A binder to this site on the HTH cro/C1-type domain-containing protein had to reconcile three kinds of chemistry: an exposed strand edge, a patch of aromatic and aliphatic side chains, and a border rich in carboxylates. All structures and outcomes described here were computed predictions, and none was measured at the bench.

Target sequence: MAIKTERWDAAEFLNDEEDIRLYLEAAFEDGEPAIIRAALNDVARARGMTALAKETGLSREALYKALGENGNPTLDTLVKLTRALGVRLSIAA

Starting minibinder sequence: STLVLILDMDDDGNWILTVIDLDTGETIVDISGSRDAVKREMLKVALAELRKGNDDVLYKKNRLNQ

Here is the predicted structure of the unmutated complex.
Amino acid sequence: MAIKTERWDAAEFLNDEEDIRLYLEAAFEDGEPAIIRAALNDVARARGMTALAKETGLSREALYKALGENGNPTLDTLVKLTRALGVRLSIAA
Amino acid sequence: STLVLILDMDDDGNWILTVIDLDTGETIVDISGSRDAVKREMLKVALAELRKGNDDVLYKKNRLNQ
Repeated sequence: MAIKTERWDAAEFLNDEEDIRLYLEAAFEDGEPAIIRAALNDVARARGMTALAKETGLSREALYKALGENGNPTLDTLVKLTRALGVRLSIAA
Repeated sequence: STLVLILDMDDDGNWILTVIDLDTGETIVDISGSRDAVKREMLKVALAELRKGNDDVLYKKNRLNQ
């Protein structure tokens, strides 16, 4: 049987707001900042960096830096990003 | 390890996720259910591999929109 595989890229599976919510929920449940940042980067790539930059008021370069490997987004940036992506941060007990 | 995530759909429209470790041949995950439930599990598996630093994650779609 010929099986055609591709390298995994989460952005290809983030097609609507529900997908984005599920992915970010899982990343925040993990809790590691690097995992959260990587998931936000994947979502931003799926949504479109230019559109997201416009919606958040950040430059594309600022988004790339904040969500990149060594990024450390501010709380303000994180809140703006999650709101632009159609989700809200909350605390689960 | 090299994992392959296989996404499929049965005749009733249920989604199926099978995760196989290609190095051992073992099935690590084998679930079926709604699109959202299966996709959630698939994304969680991918995040877990990212946490481990595993760059060898592949995927394949079977019988989705033939």

The 66-residue starting design, which served as the initial lead, laid its first helix across the target's helices and paired its fourth strand with the target's strand. Each mutant was made from the current lead and compared with it.

The first mutant changed arginine 51 to proline and tyrosine 59 to phenylalanine. The helical arginine had formed salt bridges with target Asp30 and Glu32, while the strand tyrosine had hydrogen-bonded to target Glu6 and Glu12. Predicted affinity was about the same, and the lead was kept. The salt bridges and side-chain hydrogen bonding disappeared, but Phe59 retained backbone pairing with target Glu6 and contact with Trp8 and Phe13, suggesting that the lost polar contacts were dispensable here.

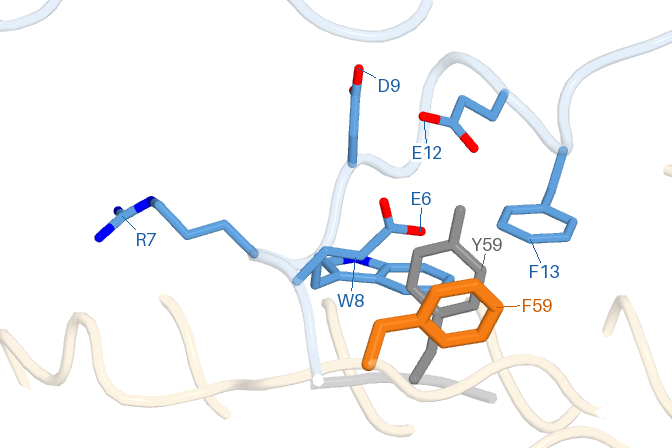
Tyrosine 59 to phenylalanine, with the old side chain gray, the new one orange, and target residues including Glu6, Trp8, Glu12 and Phe13 blue. These views use one predicted model apiece and draw its polar contacts as dashes; only those that persist from model to model count as bonds in the text.

Mutating lysine 39 to methionine replaced a helical residue that had paired with target Asp19. Predicted affinity hardly moved, and the mutation was not retained. Methionine lay against target Phe13 instead, perhaps trading a salt bridge for nonpolar contact of similar value.

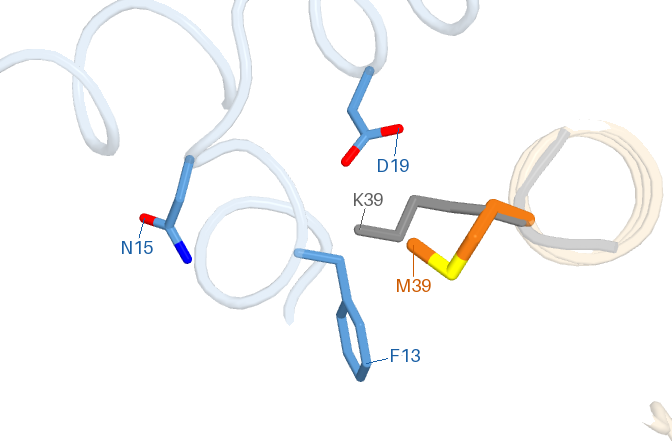
Lysine 39 to methionine, beside target Phe13, Asn15 and Asp19.

The next mutant combined alanine 46 to glutamate, valine 57 to tryptophan and tyrosine 59 to serine. All three original residues had touched target Trp8. Predicted affinity was far lower, and no reliable binding geometry emerged. Added charge, crowding and loss of a ring around that tryptophan could each have contributed.

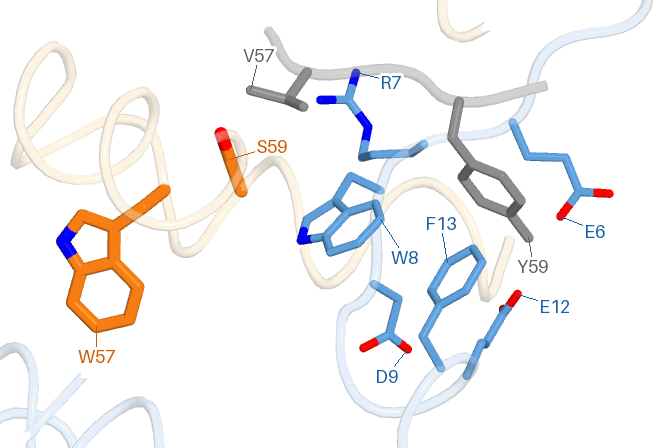
Tyrosine 59 to serine and valine 57 to tryptophan, overlaid on the earlier pose near target Glu6, Trp8 and Phe13.

Leucine 5 to lysine, in the first strand, and valine 57 to leucine, in the fourth, also altered neighbours of target Trp8. This mutant had lower predicted affinity. Its placement was uncertain, although a charge beside the indole ring or a differently branched side chain might have disturbed packing.

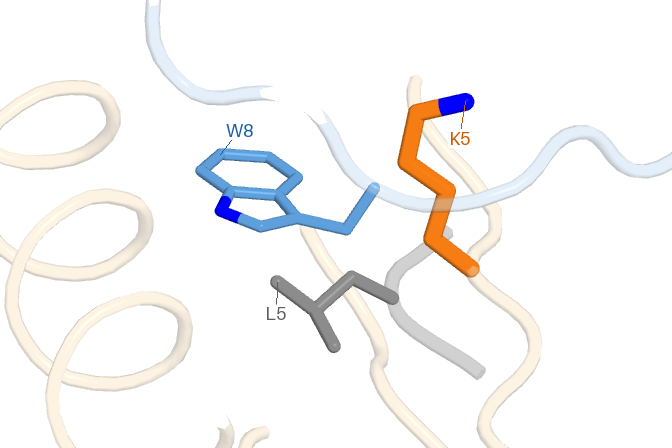
Leucine 5 to lysine, superimposed on the earlier pose beside target Trp8.

Leucine 47 to glycine accompanied valine 57 to isoleucine and leucine 58 to glycine. Leu47 had rested on target Tyr23, Ala26 and Ala27, and the two strand residues had spanned target Thr5 through Trp8. Predicted affinity was lower, and the complex could not be modelled with confidence. The glycines probably removed packing surface and loosened both helix and strand.

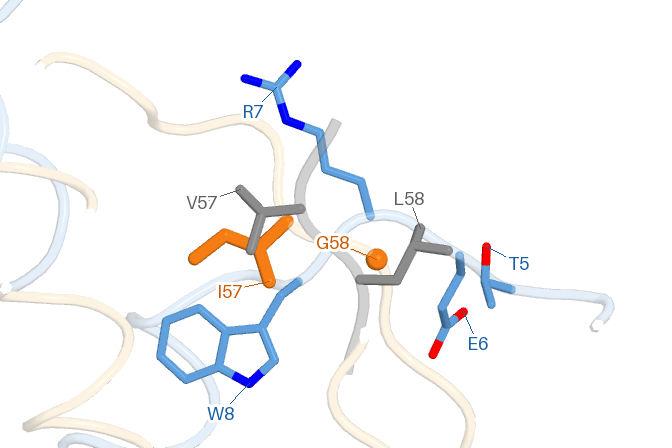
Valine 57 to isoleucine and leucine 58 to glycine, along target Thr5 through Trp8.

Another mutant carried methionine 42 to isoleucine, tyrosine 59 to leucine and lysine 60 to glutamate. The first two positions had contacted target Trp8 and Phe13, and the third target Ile3 and Lys4. The result was lower predicted affinity. Without a dependable pose, poorer fit around the target's aromatic rings remained a conjecture.

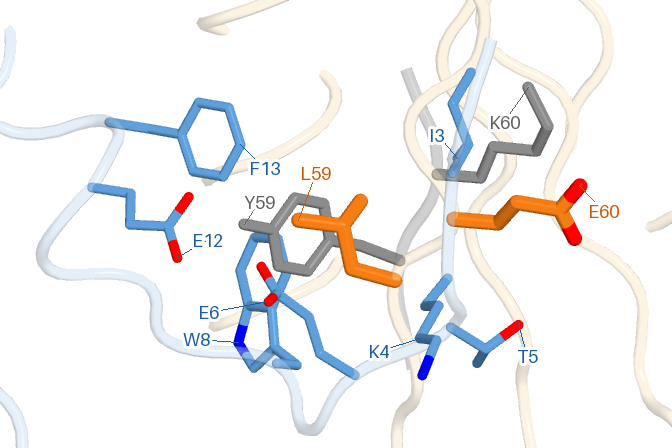
Tyrosine 59 to leucine and lysine 60 to glutamate, near target Ile3, Lys4, Trp8 and Phe13.

Leucine 58 to tyrosine was tested alone, at a strand position that had lain across target Thr5, Glu6 and Arg7. Predicted affinity was far higher, and this mutant became the current lead. Tyrosine contacted target Glu6 and Arg7 and hydrogen-bonded to the latter, while binder Lys61 gained a backbone hydrogen bond with target Lys4. A flat ring with a polar tip likely suited these long, charged side chains and steadied the strand pairing.

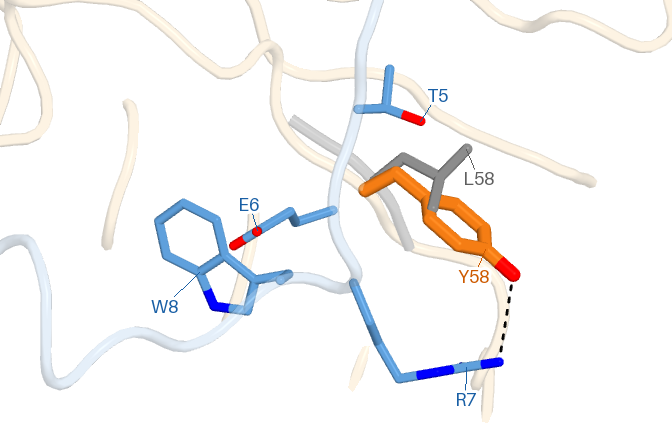
Leucine 58 to tyrosine, facing target Thr5, Glu6, Arg7 and Trp8.

On that background, lysine 44 to aspartate was combined with leucine 47 to tryptophan and tyrosine 58 to arginine. Lys44 had only grazed target Ala26, Leu47 had sat against the same target helix, and Tyr58 had engaged target Arg7. Predicted affinity was much lower, with no trustworthy pose. Arginine may have repelled target Arg7, and tryptophan may have been too bulky.

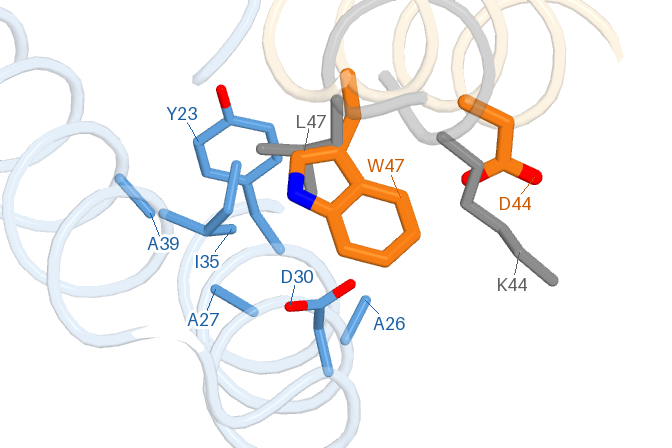
Leucine 47 to tryptophan and lysine 44 to aspartate, near target Tyr23, Ala26, Ala27 and Ile35.

Arginine 35 to histidine, arginine 51 to leucine and tyrosine 59 to serine were introduced together. The arginines had paired with target Asp16 and Asp30, respectively, and the tyrosine had covered target Trp8 and Phe13. Far lower predicted affinity followed. Both salt bridges vanished, and Ser59 kept only its backbone bond to target Glu6. Because the first mutant had tolerated losing Arg51, the other two mutations seemed likelier causes.

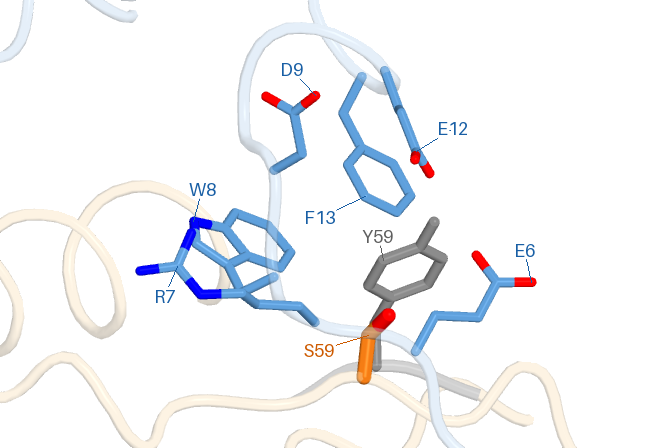
Tyrosine 59 to serine, with target Glu6, Trp8, Glu12 and Phe13.

The following mutant changed leucine 43 to serine, lysine 44 to alanine and lysine 61 to arginine. Helical Leu43 had nestled among target Trp8, Leu14 and Tyr23, Lys44 had skimmed target Ala26, and loop residue Lys61 had bonded to target Lys4 and Glu6. Predicted affinity came out lower. Arg61 preserved those bonds and Ala44 stayed peripheral, but Ser43 reached only target Tyr23, pointing to lost hydrophobic burial.

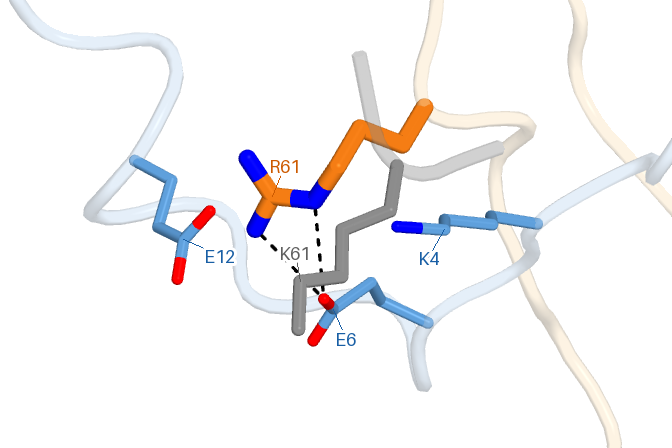
Lysine 61 to arginine, beside target Lys4, Glu6 and Glu12.

Arginine 40 to aspartate and arginine 51 to lysine both fell in the helix. Arg40 had leaned on target Leu22, and Arg51 on target Glu32 and Ile35 while pairing with Asp30. The pair gave far lower predicted affinity. Lys51 kept the salt bridge but lost the other two contacts, and Asp40 scarcely reached target Leu22. Reduced packing and charge reversal near an acidic surface were plausible causes.

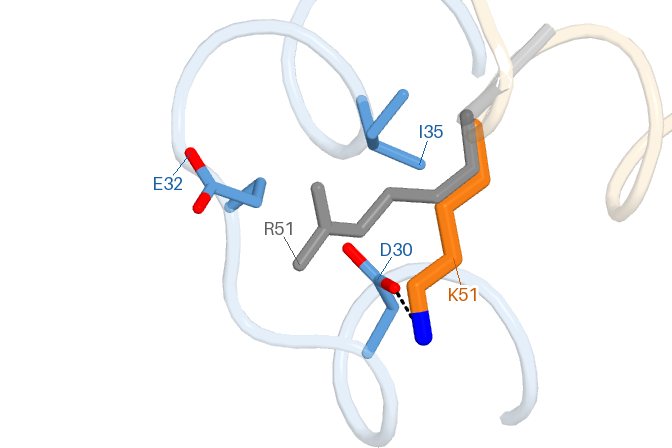
Arginine 51 to lysine, near target Asp30, Glu32 and Ile35.

Leucine 43 to phenylalanine was joined by tyrosine 59 to arginine and lysine 61 to proline. Leu43 and Tyr59 had both adjoined target Trp8, and Lys61 had bonded to target Lys4 and Glu6. Predicted affinity was higher, and all three mutations entered the current lead. Phe43 contacted target Phe13, Leu14, Leu22 and Tyr23, while Arg59 formed salt bridges with target Glu6 and Glu12. Fuller packing and complementary charge apparently outweighed losing the backbone bond to target Lys4, for which proline had no amide hydrogen to offer.

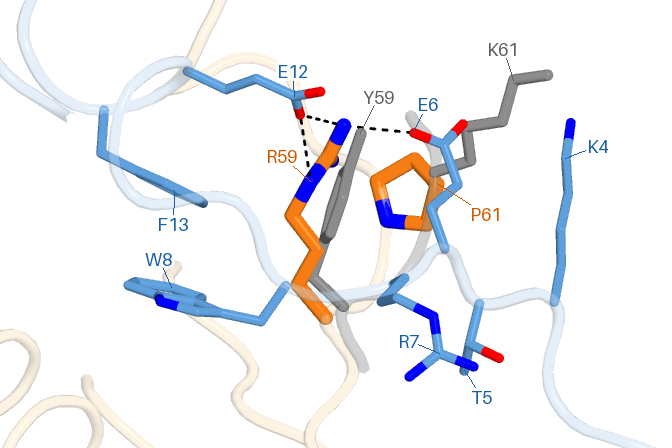
Tyrosine 59 to arginine and lysine 61 to proline, with target Lys4, Glu6, Glu12 and Phe13.

Next came aspartate 36 to proline, tyrosine 58 to tryptophan and arginine 59 to isoleucine. Asp36 had sat near the like charge of target Glu18, Tyr58 had bonded to target Arg7, and Arg59 to target Glu6 and Glu12. Predicted affinity was essentially unchanged, so the lead stood. Trp58 and Ile59 lacked those side-chain bonds but added contact with target Thr5 and Trp8, respectively. That packing, with relief of repulsion at binder position 36, may have compensated.

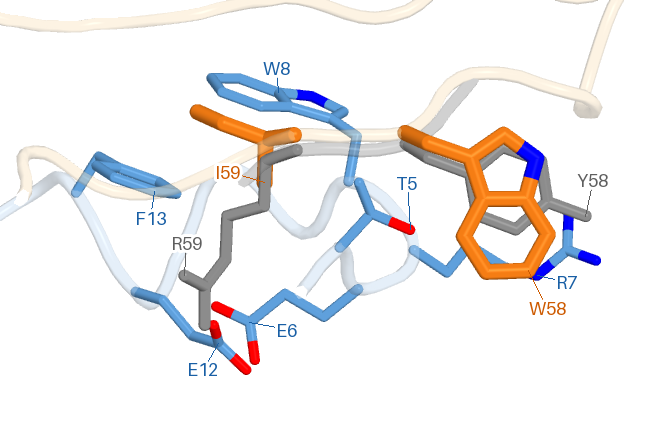
Arginine 59 to isoleucine and tyrosine 58 to tryptophan, near target Thr5 through Trp8, Glu12 and Phe13.

Lysine 60 to valine and proline 61 to valine altered the end of the fourth strand, where the old residues had touched target Ile3 and Glu6, respectively. With higher predicted affinity, this mutant became the current lead. Val60 still met target Ile3, while Val61 lay along target Lys4, Thr5 and Glu6 and restored the backbone bond to Lys4. The regained amide hydrogen and valine's preference for extended conformations probably supported the pairing.

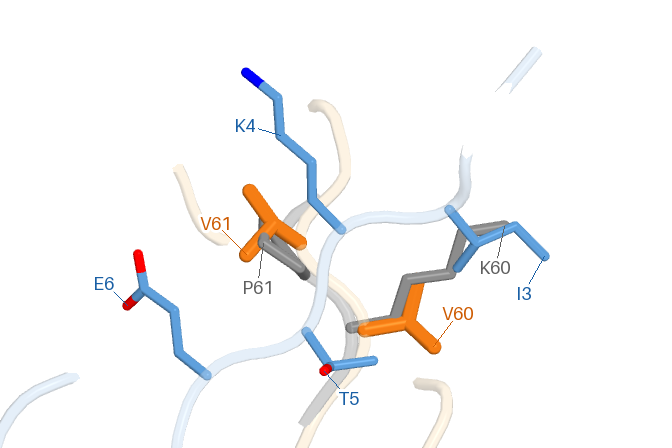
Proline 61 to valine and lysine 60 to valine, along target Ile3 through Glu6.

Leucine 5 to phenylalanine was then paired with phenylalanine 43 to leucine. Leu5 had touched target Trp8, and Phe43 had filled the space among target Phe13, Leu14, Leu22 and Tyr23. Predicted affinity was lower. Phe5 maintained its contact, whereas Leu43 gained target Trp8 and Ala10 but lost Leu22, and binder Arg35 lost its salt bridges. Leucine may have fitted less well, although its effect was not isolated.

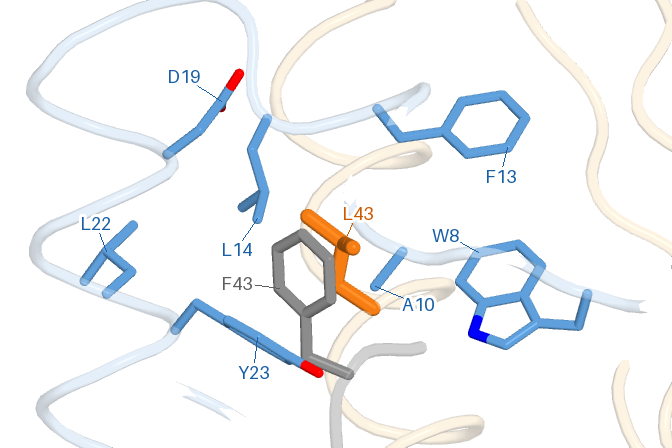
Phenylalanine 43 to leucine, among target Trp8, Phe13, Leu14, Leu22 and Tyr23.

Phenylalanine 43 to isoleucine changed only the occupant of that same hydrophobic cluster. Predicted affinity was far lower. Isoleucine reached target Leu22 and Tyr23 but not Phe13 or Leu14, and binder Leu47 lost contact with target Ala27 and Ile35. The smaller, beta-branched side chain seemed unable to span the cluster.

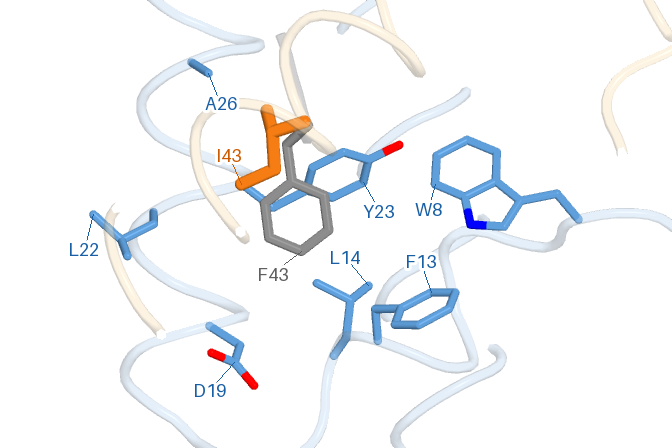
Phenylalanine 43 to isoleucine, with target Phe13, Leu14, Leu22 and Tyr23.

A further mutant combined methionine 9 to glutamate, aspartate 36 to alanine and leucine 50 to arginine. Met9, in the first strand, had made no persistent target contact; in the helix, Asp36 had touched target Glu18 and Leu22, and Leu50 target Ile35. Predicted affinity proved lower. Glu9 remained unengaged and Ala36 made only marginal contact, yet Arg50 met target Ile35 and Ala38 and paired with Asp42. The contacts did not clearly explain the decline.

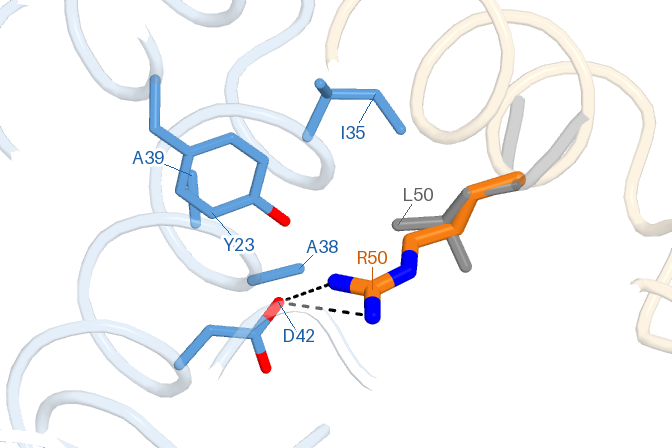
Leucine 50 to arginine, near target Ile35, Ala38 and Asp42.

Phenylalanine 43 to isoleucine was also tested with arginine 51 to glutamine. Phe43 had bridged the hydrophobic cluster, and Arg51 had paired with target Asp30 and Glu32. This combination had much lower predicted affinity. Ile43 touched only target Leu14 and Tyr23, and Gln51 offered a hydrogen bond to target Asp30 in place of the salt bridges. Given its effect alone, the isoleucine could have accounted for the loss.

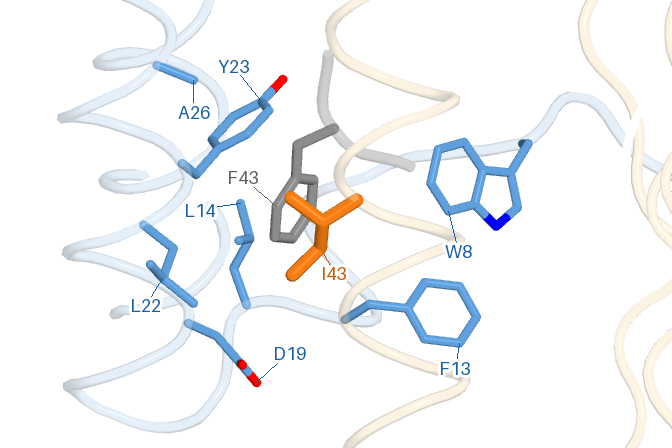
Phenylalanine 43 to isoleucine, shown with target Trp8, Phe13, Leu14, Leu22 and Tyr23.

The best design overall carried Phe43, Tyr58, Arg59, Val60 and Val61. Its interface was modelled with confidence, and its predicted affinity was far higher than that of the starting design.

Final sequence: STLVLILDMDDDGNWILTVIDLDTGETIVDISGSRDAVKREMFKVALAELRKGNDDVYRVVNRLNQ

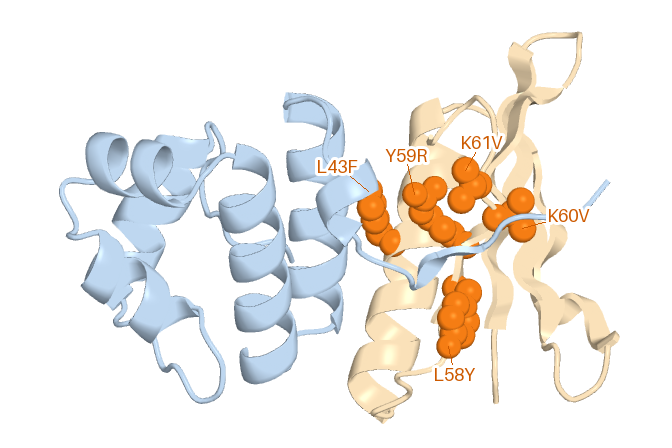
The final complex, with the target pale blue, the binder pale orange, and side chains differing from the start as orange spheres.

Taken together, the predictions favored a binder that filled the target's hydrophobic patch from a helix while pairing with its strand edge. The clearest evidence came from single mutations: phenylalanine at binder position 43 spanned target Phe13, Leu14, Leu22 and Tyr23, and tyrosine at position 58 lay against and hydrogen-bonded to target Arg7. Binder position 59 accommodated aromatic residues, isoleucine or arginine in different combinations, all reaching target Phe13, and valines at 60 and 61 jointly suited the end of the strand. The favored design also kept nonpolar Leu5, Met42, Ala46 and Val57 around target Trp8, Leu47 and Leu50 against the target's helices, and basic residues at 35, 39, 40 and 51 toward the acidic border, although the salt bridges at 39 and 51 appeared replaceable. The predictions argued most directly against isoleucine at binder position 43. Less certainly, because these mutations came in groups, they disfavored serine at 43 or 59, glycine at 47 or 58, tryptophan at 47 or 57, charges at 5 or 46, arginine at 58, and an acidic side chain at 40.